# Editing a nanobody against a putative quinol monooxygenase from Sphingobium

Target, a putative quinol monooxygenase from Sphingobium (the sequence may be one domain of it): MIARHYIIHARQGEEKSVKAGLVELVELARSTPGCRGIDLLHDLDNGCRFFFLETWESVEAHKSAVNPDASALLARLIPLFDGRPEAAYCGKVSTA

Starting binder, a nanobody numbered sequentially along the chain: DVQLVESGGGLVQPGGSLRLSCAASGRPVSKSVMGWFRQAPGKEREFVVAIFRGGVTSDAVSLEGRFTISRDNAKNTVYLQINSLRPEDTAVYYCASSDSNDYFLVRDEDNYEYWGQGTLVTVSS

Folding the sequences together gives this model.
């Protein structure tokens, strides 16, 4: 089990559209083979900033995953982003 | 090792069309994200279009759908069809490949591990 973390910024004035699109993306993407769950978080101090937190069976499962409906939706959302998303693969170190 | 070789560039008239080719070796194009980028004189390299492992494509909205990517798995080659050419399309066009089918990062050139040498397209004014 690994995490794939994205930090996404909406363009000024597109916050509502990005939020709505990312909510829809969660519903489409969470059924992708190898995906174990998705959390979407909205930064309480920066209305443009979102955290898209995926859990996957492995790095390989994420890299090879195919979901045409989710990818098509995301292709329409990317123009609304401010810059490139930040991304990382993460291993769990501790749970309290 | 993955290698990418672009071809098909040249001098074209405004309003014309051109097809660029990117021959790949070392990994099937069907198992890669394949992208096209371009760099005009004095400008930063910019995203044009990509095709994901599943066949979905993503293009730059500013290019108004004039750029279409396609893939021939049997020849291990991707193509860029450029229609309604304009002088501002003058650039070196690069083919790029990534092993990661990451839809969030498709426009980010840092997501692509392998790059061709580029092919020059010149649109006369």
């Amino acid at each position: 089990m690994i995490a794939r973390h994205y930090i996404i910024h909406a363009r000024q004035g597109e916050e509502k559209s990005v939020k709505a699109g990312l909510v829809e993306l969660v519903e489409l993407a969470r059924s992708t083979p190898g995906c174990r769950g998705i959390d979407l978080l909205h930064d309480l101090d920066n209305g443009c900033r979102f955290f898209f937190l995926e859990t996957w069976e492995s790095v390989e499962a994420h890299k090879s995953a195919v979901n045409p409906d989710a990818s098509a939706l995301l292709a329409r959302l990317i123009p609304l982003f401010d810059g490139r998303p930040e991304a990382a693969y993460c291993g769990k170190v501790s749970t309290a | 090792d993955v290698q990418l070789v672009e071809s098909g560039g040249g001098l074209v008239q405004p309003g014309g069309s051109l097809r660029l080719s990117c021959a790949a070796s070392g990994r099937p194009v069907s198992k890669s994200v394949m992208g096209w980028f371009r760099q005009a004189p004095g400008k930063e390299r910019e995203f044009v279009v990509a095709i994901f492992r599943g066949g979905v494509t993503s293009d730059a909205v500013s290019l108004e759908g004039r750029f279409t990517i396609s893939r021939d798995n049997a020849k291990n080659t991707v193509y860029l069809q450029i229609n309604s050419l304009r002088p501002e399309d003058t650039a070196v066009y690069y083919c790029a490949s990534s092993d990661s089918n990451d839809y969030f990062l498709v426009r980010d050139e840092d997501n692509y591990e392998y790059w061709g040498q580029g092919t020059l397209v010149t649109v006369s004014s």

Every structure and every verdict on binding below comes from computation; nothing here has been measured.

## F104W

F104 sits in CDR3, where its ring touches the target's Y6, I8, L25, F52, L74, F81 and P85. This design swaps one aromatic side chain for a larger one. Predicted affinity is essentially unchanged, so the parent sequence keeps F104. W104 holds most of the same contacts, adding L22 and losing P85, while the binder's Y103 loses its H-bond to the backbone of N67. The likely reason for the tie is that both side chains are large, nonpolar aromatics.

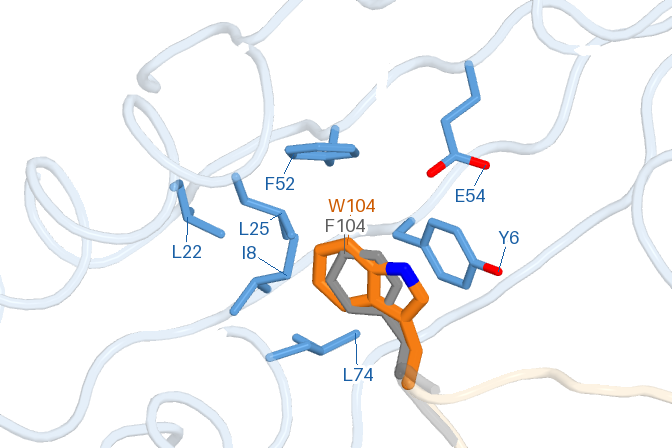
Close-up of F104W, with the old side chain in gray, the new one in orange and the target's residues, including Y6, L22, L25 and F52, in blue. Only one of the repeated predictions is pictured each time, with dashes for its possible hydrogen bonds; the discussion ignores those that don't recur across predictions.

## V56L/S100G/D102E/F104I

Four replacements arrive together. In CDR2, V56 lies against the target's P68, S71 and A72. In CDR3, S100 is only near K63, D102 forms a salt bridge with R4 and an H-bond to Y6, and F104 fills the greasy patch described above. The design is predicted to bind far more weakly, and the parent sequence stands. The model doesn't settle on a trustworthy placement for this binder, so there are no new contacts to interpret and no way to divide the blame.

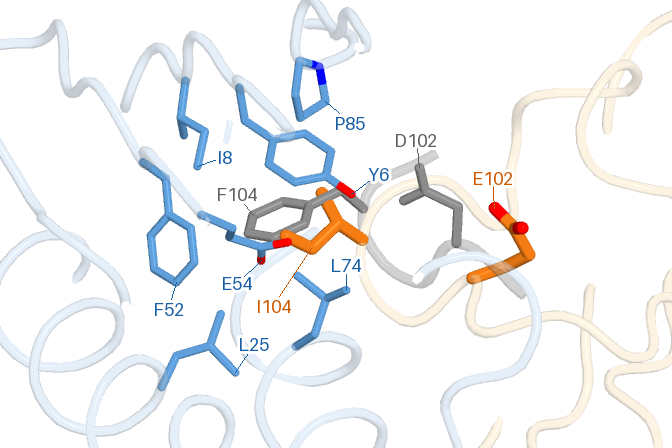
Close-up of F104I and D102E, with the target's Y6, I8, L25, F52, E54, L74 and P85.

## Y103P

Y103, in CDR3, reaches the target's helix residues S71 and L74, and its side chain H-bonds to the backbone of N67. The replacement is proline. The predicted effect is positive, and P103 joins the parent sequence. P103 gives up the H-bond but still covers S71 and L74; nearby, the binder's F52 now meets S71 and L105 meets A87. It seems that a compact nonpolar side chain is enough here, and that the lost H-bond mattered little.

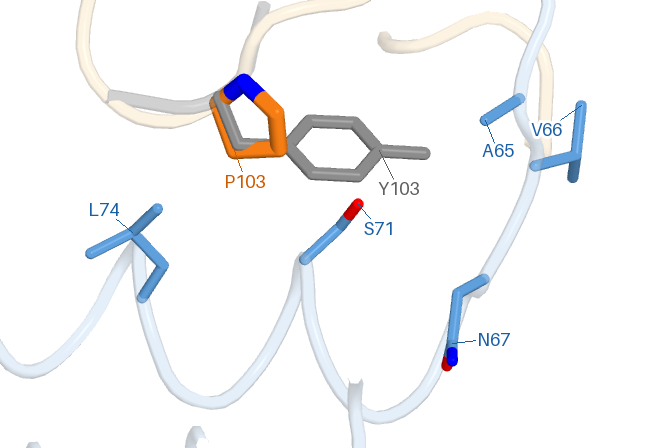
Close-up of Y103P beside the target's A65, V66, N67, S71 and L74.

## F104I

Here isoleucine replaces F104 alone, testing a nonpolar side chain without a ring against the target's Y6, I8, L25, F52, L74, F81 and P85. This is a poorer predicted binder, and F104 stays. I104 reaches only Y6, L74 and P85, and the binder's R53 also loses its contact with S64. The smaller side chain probably leaves part of the greasy patch uncovered.

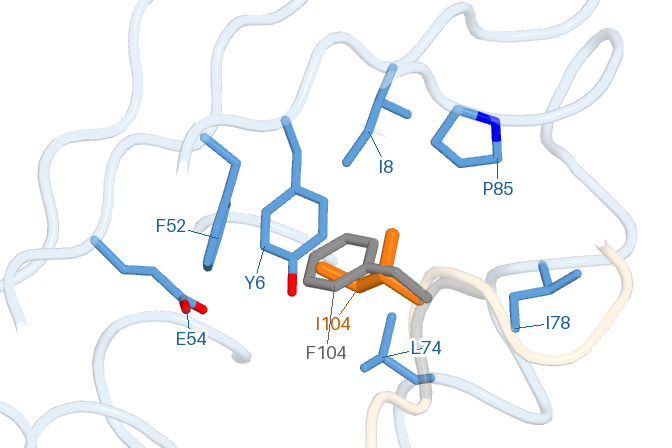
Close-up of F104I, with target residues including Y6, I8, F52, L74 and P85.

## N101F

N101, in CDR3, makes two kinds of H-bond: its backbone pairs with the backbone of the target's K63, and its side chain bonds to the backbone of A65. The replacement is phenylalanine. Predicted affinity falls, so N101 remains. F101 has neither H-bond and is merely close to K63, while the binder's R53, V56 and P103 each lose a contact with the neighboring helix. Phenylalanine's side chain can't form the H-bond that asparagine's does, which probably accounts for part of the loss.

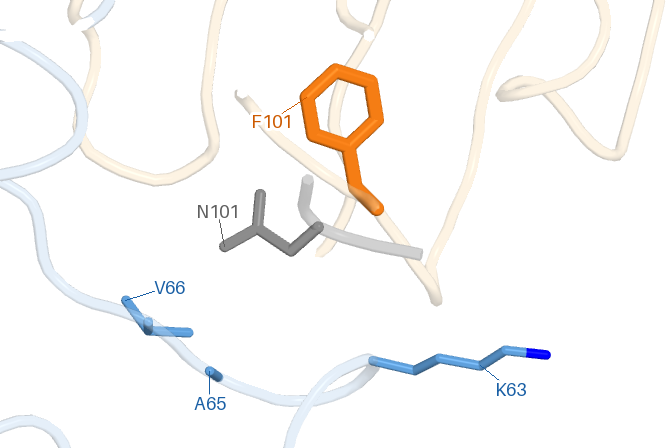
Close-up of N101F at the target's K63, A65 and V66.

## F52Y/G54A/D102E/D108N

This design changes two CDR2 and two CDR3 positions. The binder's F52 touches the target's S71; G54 just grazes V66 and P68; D102 bonds with R4 and Y6; and D108 forms a salt bridge with R84. Together, the replacements are predicted to bind more weakly, and none is kept. Y52 still meets S71, A54 gains P68, and E102 keeps its salt bridge with R4 while adding an H-bond to Y89. N108 stays against R84 but, being uncharged, can't form the salt bridge. That loss may contribute, though the four changes can't be separated.

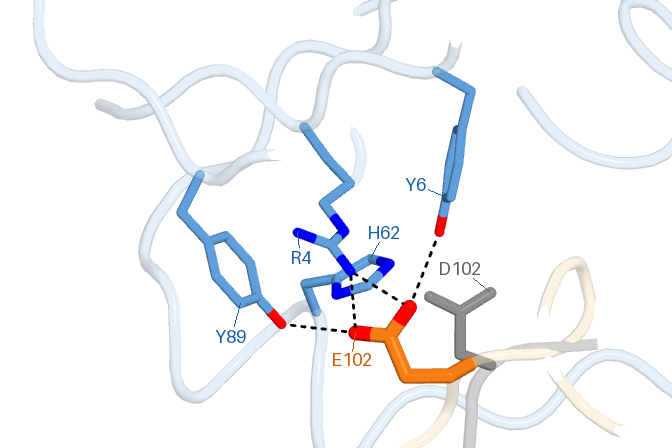
Close-up of D102E, with the target's R4, Y6, H62 and Y89.

## S100W

S100 is a small CDR3 residue resting on the target's K63. Tryptophan takes its place. The predicted effect is negative, and S100 is retained. W100 still contacts K63, but next to it N101 loses its H-bonds to K63 and A65, and P103 no longer touches S71. The bulk of tryptophan may be crowding out the loop's better contacts.

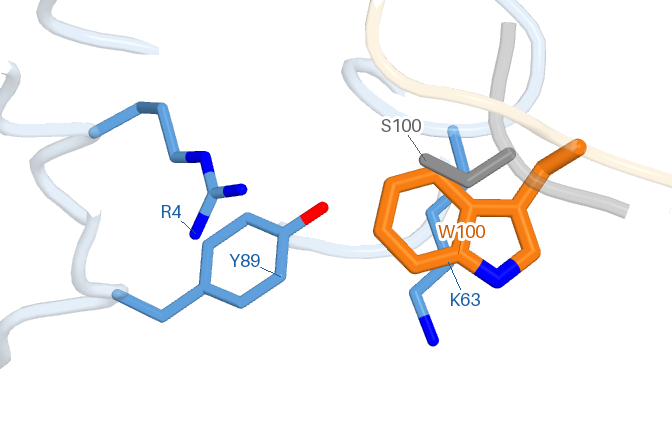
Close-up of S100W near the target's R4, K63 and Y89.

## L105M

L105, toward the far side of CDR3, contacts only the target's A87, a strand residue. Methionine is similar in size and also nonpolar. This is a better predicted binder, and M105 enters the parent sequence. The new side chain reaches Y6 and P85 as well as A87. Its flexible, unbranched shape may help it cover more of this nonpolar surface.

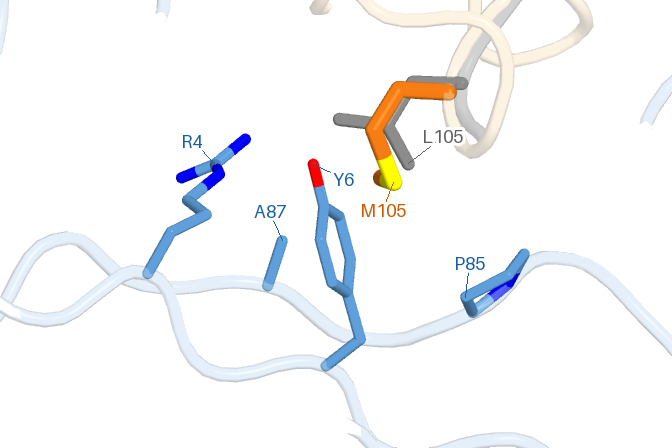
Close-up of L105M, with the target's R4, Y6, P85 and A87.

## R53Y/G54D/V56I/S58A

All four replacements fall in CDR2, which faces the target's loop and helix from S64 to A75. R53 touches S64, G54 is near V66, V56 covers P68, S71 and A72, and S58 is at the edge by A75. Together they are predicted to bind more tightly, and all four are carried forward. Y53 now sits on V66, and D54 contacts V66 and P68 and H-bonds to S71. I56 keeps S71 and A72 but not P68, A58 changes little, and the binder's F52 loses S71. The new H-bond is a plausible contributor, but the gain belongs to the group.

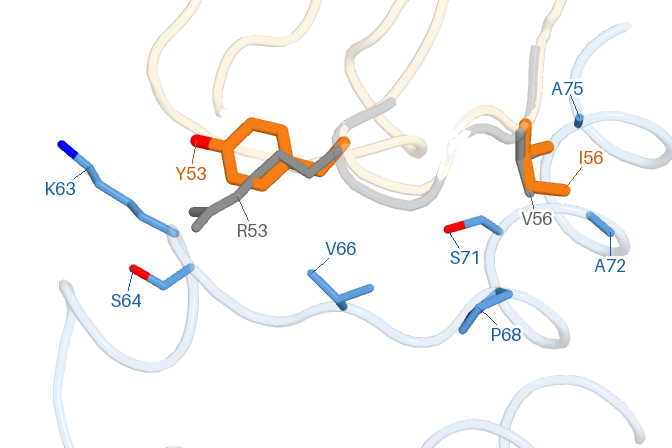
Close-up of V56I and R53Y, with target residues including S64, V66, P68, S71 and A72.

## F104W, in the updated parent sequence

The same swap as in the first design is now made beside the new CDR2. F104 still touches the target's Y6, I8, L25, F52, L74 and F81. This time predicted affinity falls, and F104 stays. W104 keeps all six contacts and adds L22 and P85, yet D54 loses its H-bond to S71, and I56 loses both S71 and A72. The larger ring system may fit its pocket only at CDR2's expense.

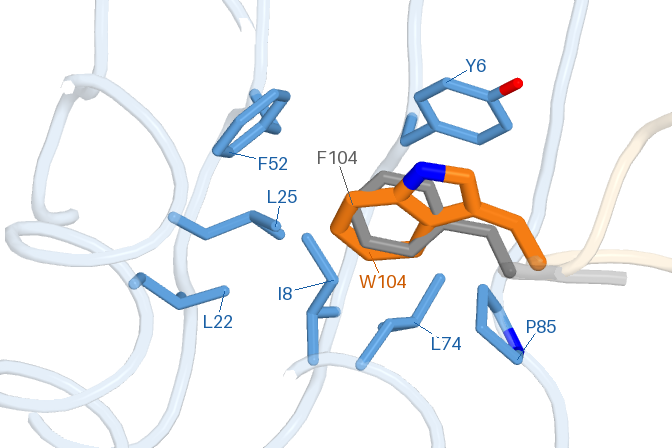
Close-up of F104W in the updated parent sequence, with target residues including Y6, L22, L25, F52 and P85.

## Y53V/D99E/F104W/V106A

One CDR2 and three CDR3 residues change. Y53 rests on the target's V66, D99 is near K63, F104 fills the greasy patch, and V106 comes close to I78. The design is predicted to bind far more weakly, leaving the parent sequence as it was. V53 only grazes V66, A106 has no lasting contact, and E99 is much like D99. W104 keeps the patch covered, but D102 loses H62 and P103 loses L74. Smaller side chains at 53 and 106 may leave gaps, though the bundle hides each one's share.

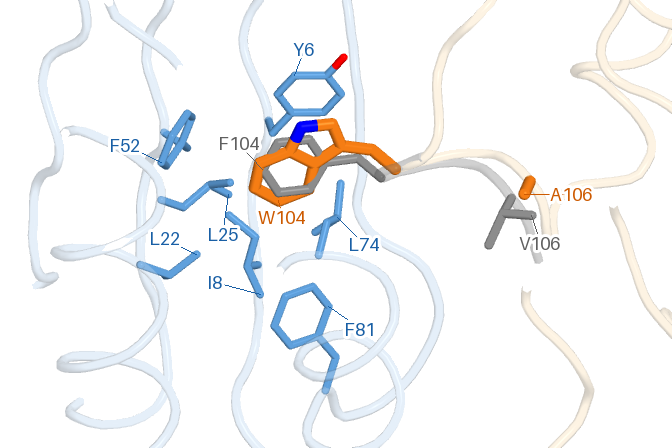
Close-up of F104W and V106A, with target residues including Y6, L22, L25, F52 and F81.

## V106H

V106, in CDR3, lies near the target's I78 without settling on it. Histidine is larger and more polar. The result is a poorer predicted binder, and V106 stays. H106 does make firm contact with I78, but the side chain of neighboring R107 loses its H-bond to the backbone of G83. The added size may be what disturbs that neighbor.

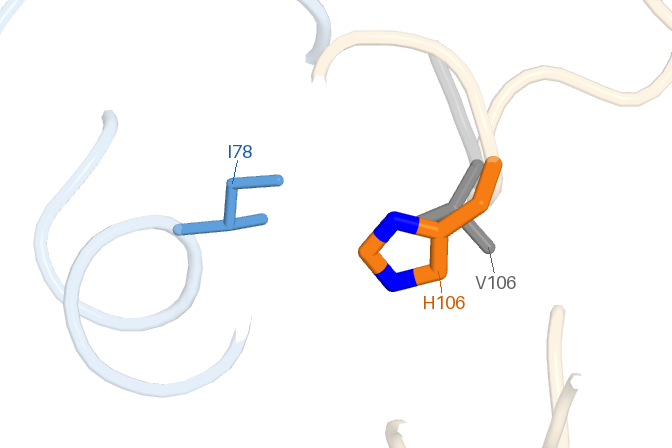
Close-up of V106H at the target's I78.

## F104T

Threonine, small and partly polar, now replaces F104 over the target's Y6, I8, L25, F52, L74 and F81. The predicted effect is negative, and F104 is kept. T104 touches just Y6 and P85. It is probably too small, and too polar, to fill a pocket lined mostly with nonpolar side chains.

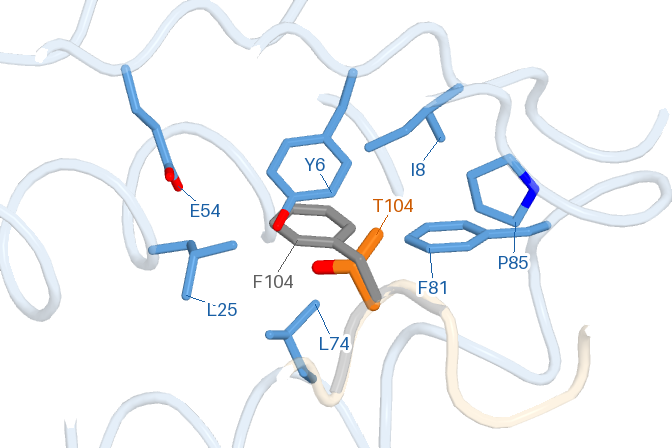
Close-up of F104T, with target residues including Y6, I8, L25, L74 and F81.

## V106F

Position 106 now receives a large, nonpolar aromatic in place of the valine near the target's I78. Predicted affinity falls again, and V106 remains. F106 sits firmly on I78, and the binder's F52 regains S71, so the contacts alone don't explain the result. Excess size is one possibility.

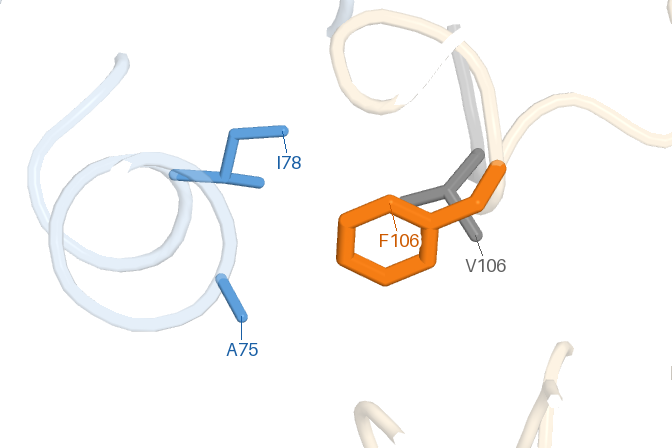
Close-up of V106F, with the target's A75 and I78.

## P103E/F104W/M105L/R107S

These four replacements all lie in CDR3. P103 covers the target's S71 and L74, F104 the greasy patch, and M105 Y6, P85 and A87. R107 touches I78, and its side chain H-bonds to the backbones of I78 and G83. The design is predicted to bind far more weakly, and nothing is carried forward. E103 H-bonds to S71 but loses L74, W104 adds L22, L105 retreats to A87, and S107 has no lasting contact. Losing arginine's long reach probably hurts, but the design can't isolate it.

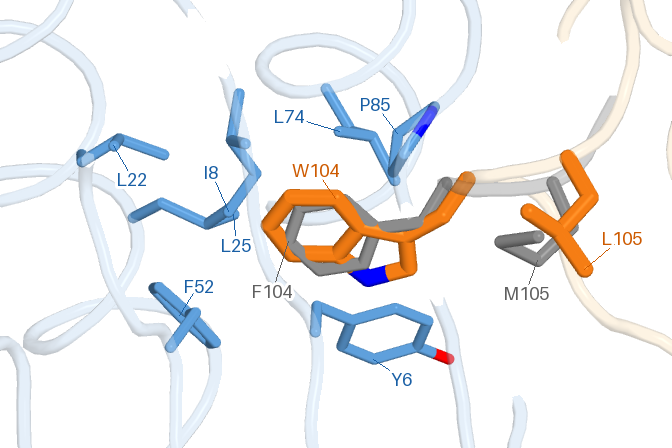
Close-up of F104W and M105L, with target residues including Y6, L22, L25, F52 and P85.

## S100T/D102Q/P103V/D108W

Another four changes fall in CDR3. S100 rests on the target's K63, D102 pairs with R4 and Y6, P103 covers S71 and L74, and D108 forms its salt bridge with R84. Predicted affinity barely moves, so the parent sequence is unchanged. T100 keeps K63, V103 adds A75, and Q102 holds H-bonds to R4 and Y6 without the salt bridge. W108 spreads over G83, R84 and P85, while D99 and D110 form new salt bridges with K63 and R84. These gains may offset the lost charges and R107's missing H-bond to G83.

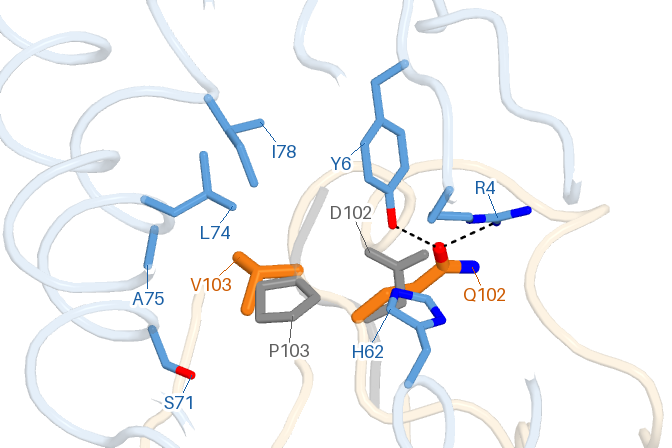
Close-up of P103V and D102Q, with target residues including R4, Y6, S71, L74 and A75.

## Y53I/D54L/F104Y/R107I

Two CDR2 and two CDR3 residues change. Y53 sits on the target's V66, D54 H-bonds to S71, F104 fills the greasy patch, and R107 holds I78 and G83. Predicted affinity drops sharply, and the parent sequence stays. I53 has no lasting contact, and L54 keeps V66 and P68 but can't H-bond through its side chain. Y104 gains an H-bond to E54 but loses F81, and I107 shifts to R84 and P85. The lost polar contacts probably matter, in unknown proportion.

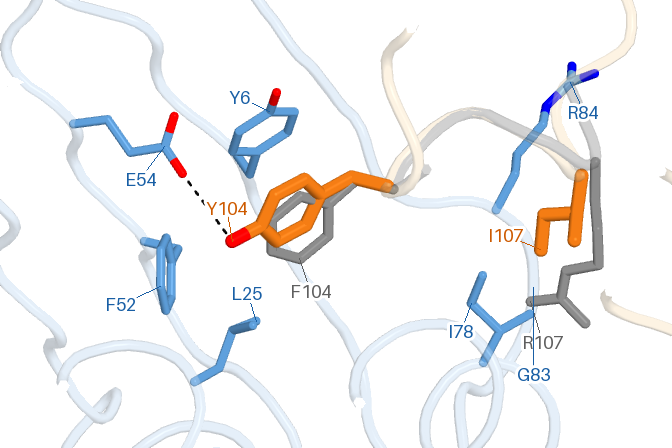
Close-up of F104Y and R107I, with target residues including Y6, F52, E54, I78 and R84.

## I56W

I56, in CDR2, contacts the target's S71 and A72 on the helix. Tryptophan is much larger. This single replacement is predicted to bind far more weakly, so I56 is kept. W56 holds both contacts and adds A75, and D99 gains a salt bridge with K63. However, Y53 loses V66, and D54 loses both P68 and its H-bond to S71. Tryptophan's size probably pushes the rest of CDR2 out of place.

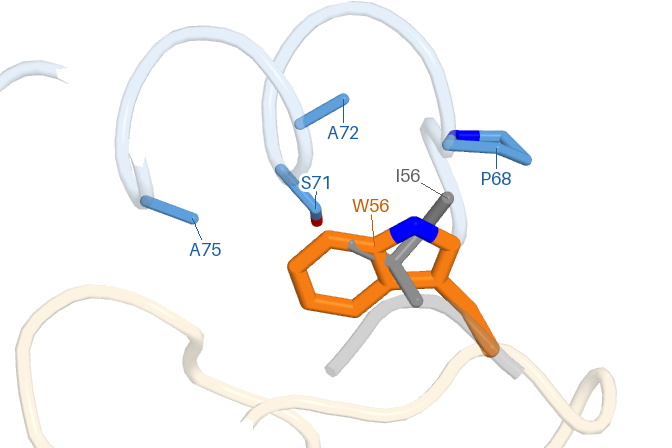
Close-up of I56W against the target's P68, S71, A72 and A75.

## The best design

The best predicted binder carries Y103P, L105M and the CDR2 group R53Y/G54D/V56I/S58A. Its predicted gain over the starting binder is large.

Final binder: DVQLVESGGGLVQPGGSLRLSCAASGRPVSKSVMGWFRQAPGKEREFVVAIFYDGITADAVSLEGRFTISRDNAKNTVYLQINSLRPEDTAVYYCASSDSNDPFMVRDEDNYEYWGQGTLVTVSS

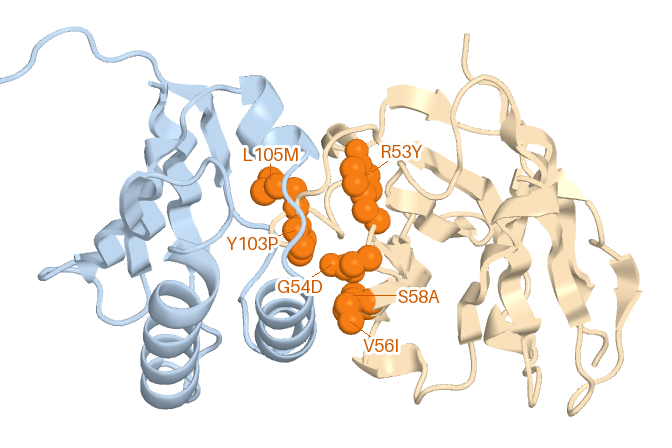
The whole final complex, with the target in pale blue, the binder in pale orange and the side chains that differ from the start as orange spheres.

## What this target wants from a binder

The predictions favor a large, nonpolar aromatic at binder position 104, set among the target's Y6, I8, L25, F52, L74 and F81. Phenylalanine is the safest choice: isoleucine and threonine both do worse, and tryptophan ties at first but loses once CDR2 has changed. Tyrosine appears only in a poor group, so its own effect is unclear.

Beside it, methionine at 105 is favored over leucine for covering Y6, P85 and A87. Position 103 suits a compact nonpolar residue over S71 and L74: proline helps, and valine is tolerated within a neutral group.

N101 is worth keeping for its H-bonds to K63 and A65, and its neighbor S100 is best kept small. At 106, valine outperforms both histidine and phenylalanine, so extra contact with I78 is no guarantee of a gain.

In CDR2, the favored set is Y53, D54, I56 and A58, although their separate contributions are unknown. Position 56 wants a mid-sized nonpolar side chain, and tryptophan there is strongly disfavored.

The evidence on charge is less certain. D102 and D108 pair with R4 and R84, yet a group that removes both charges comes out even. R107 H-bonds to the backbones of I78 and G83, and both designs that replace it fare much worse, but always alongside other changes. Keeping all three is the cautious choice. Above all, the predictions warn against bulk that gains a contact locally while costing its neighbors theirs.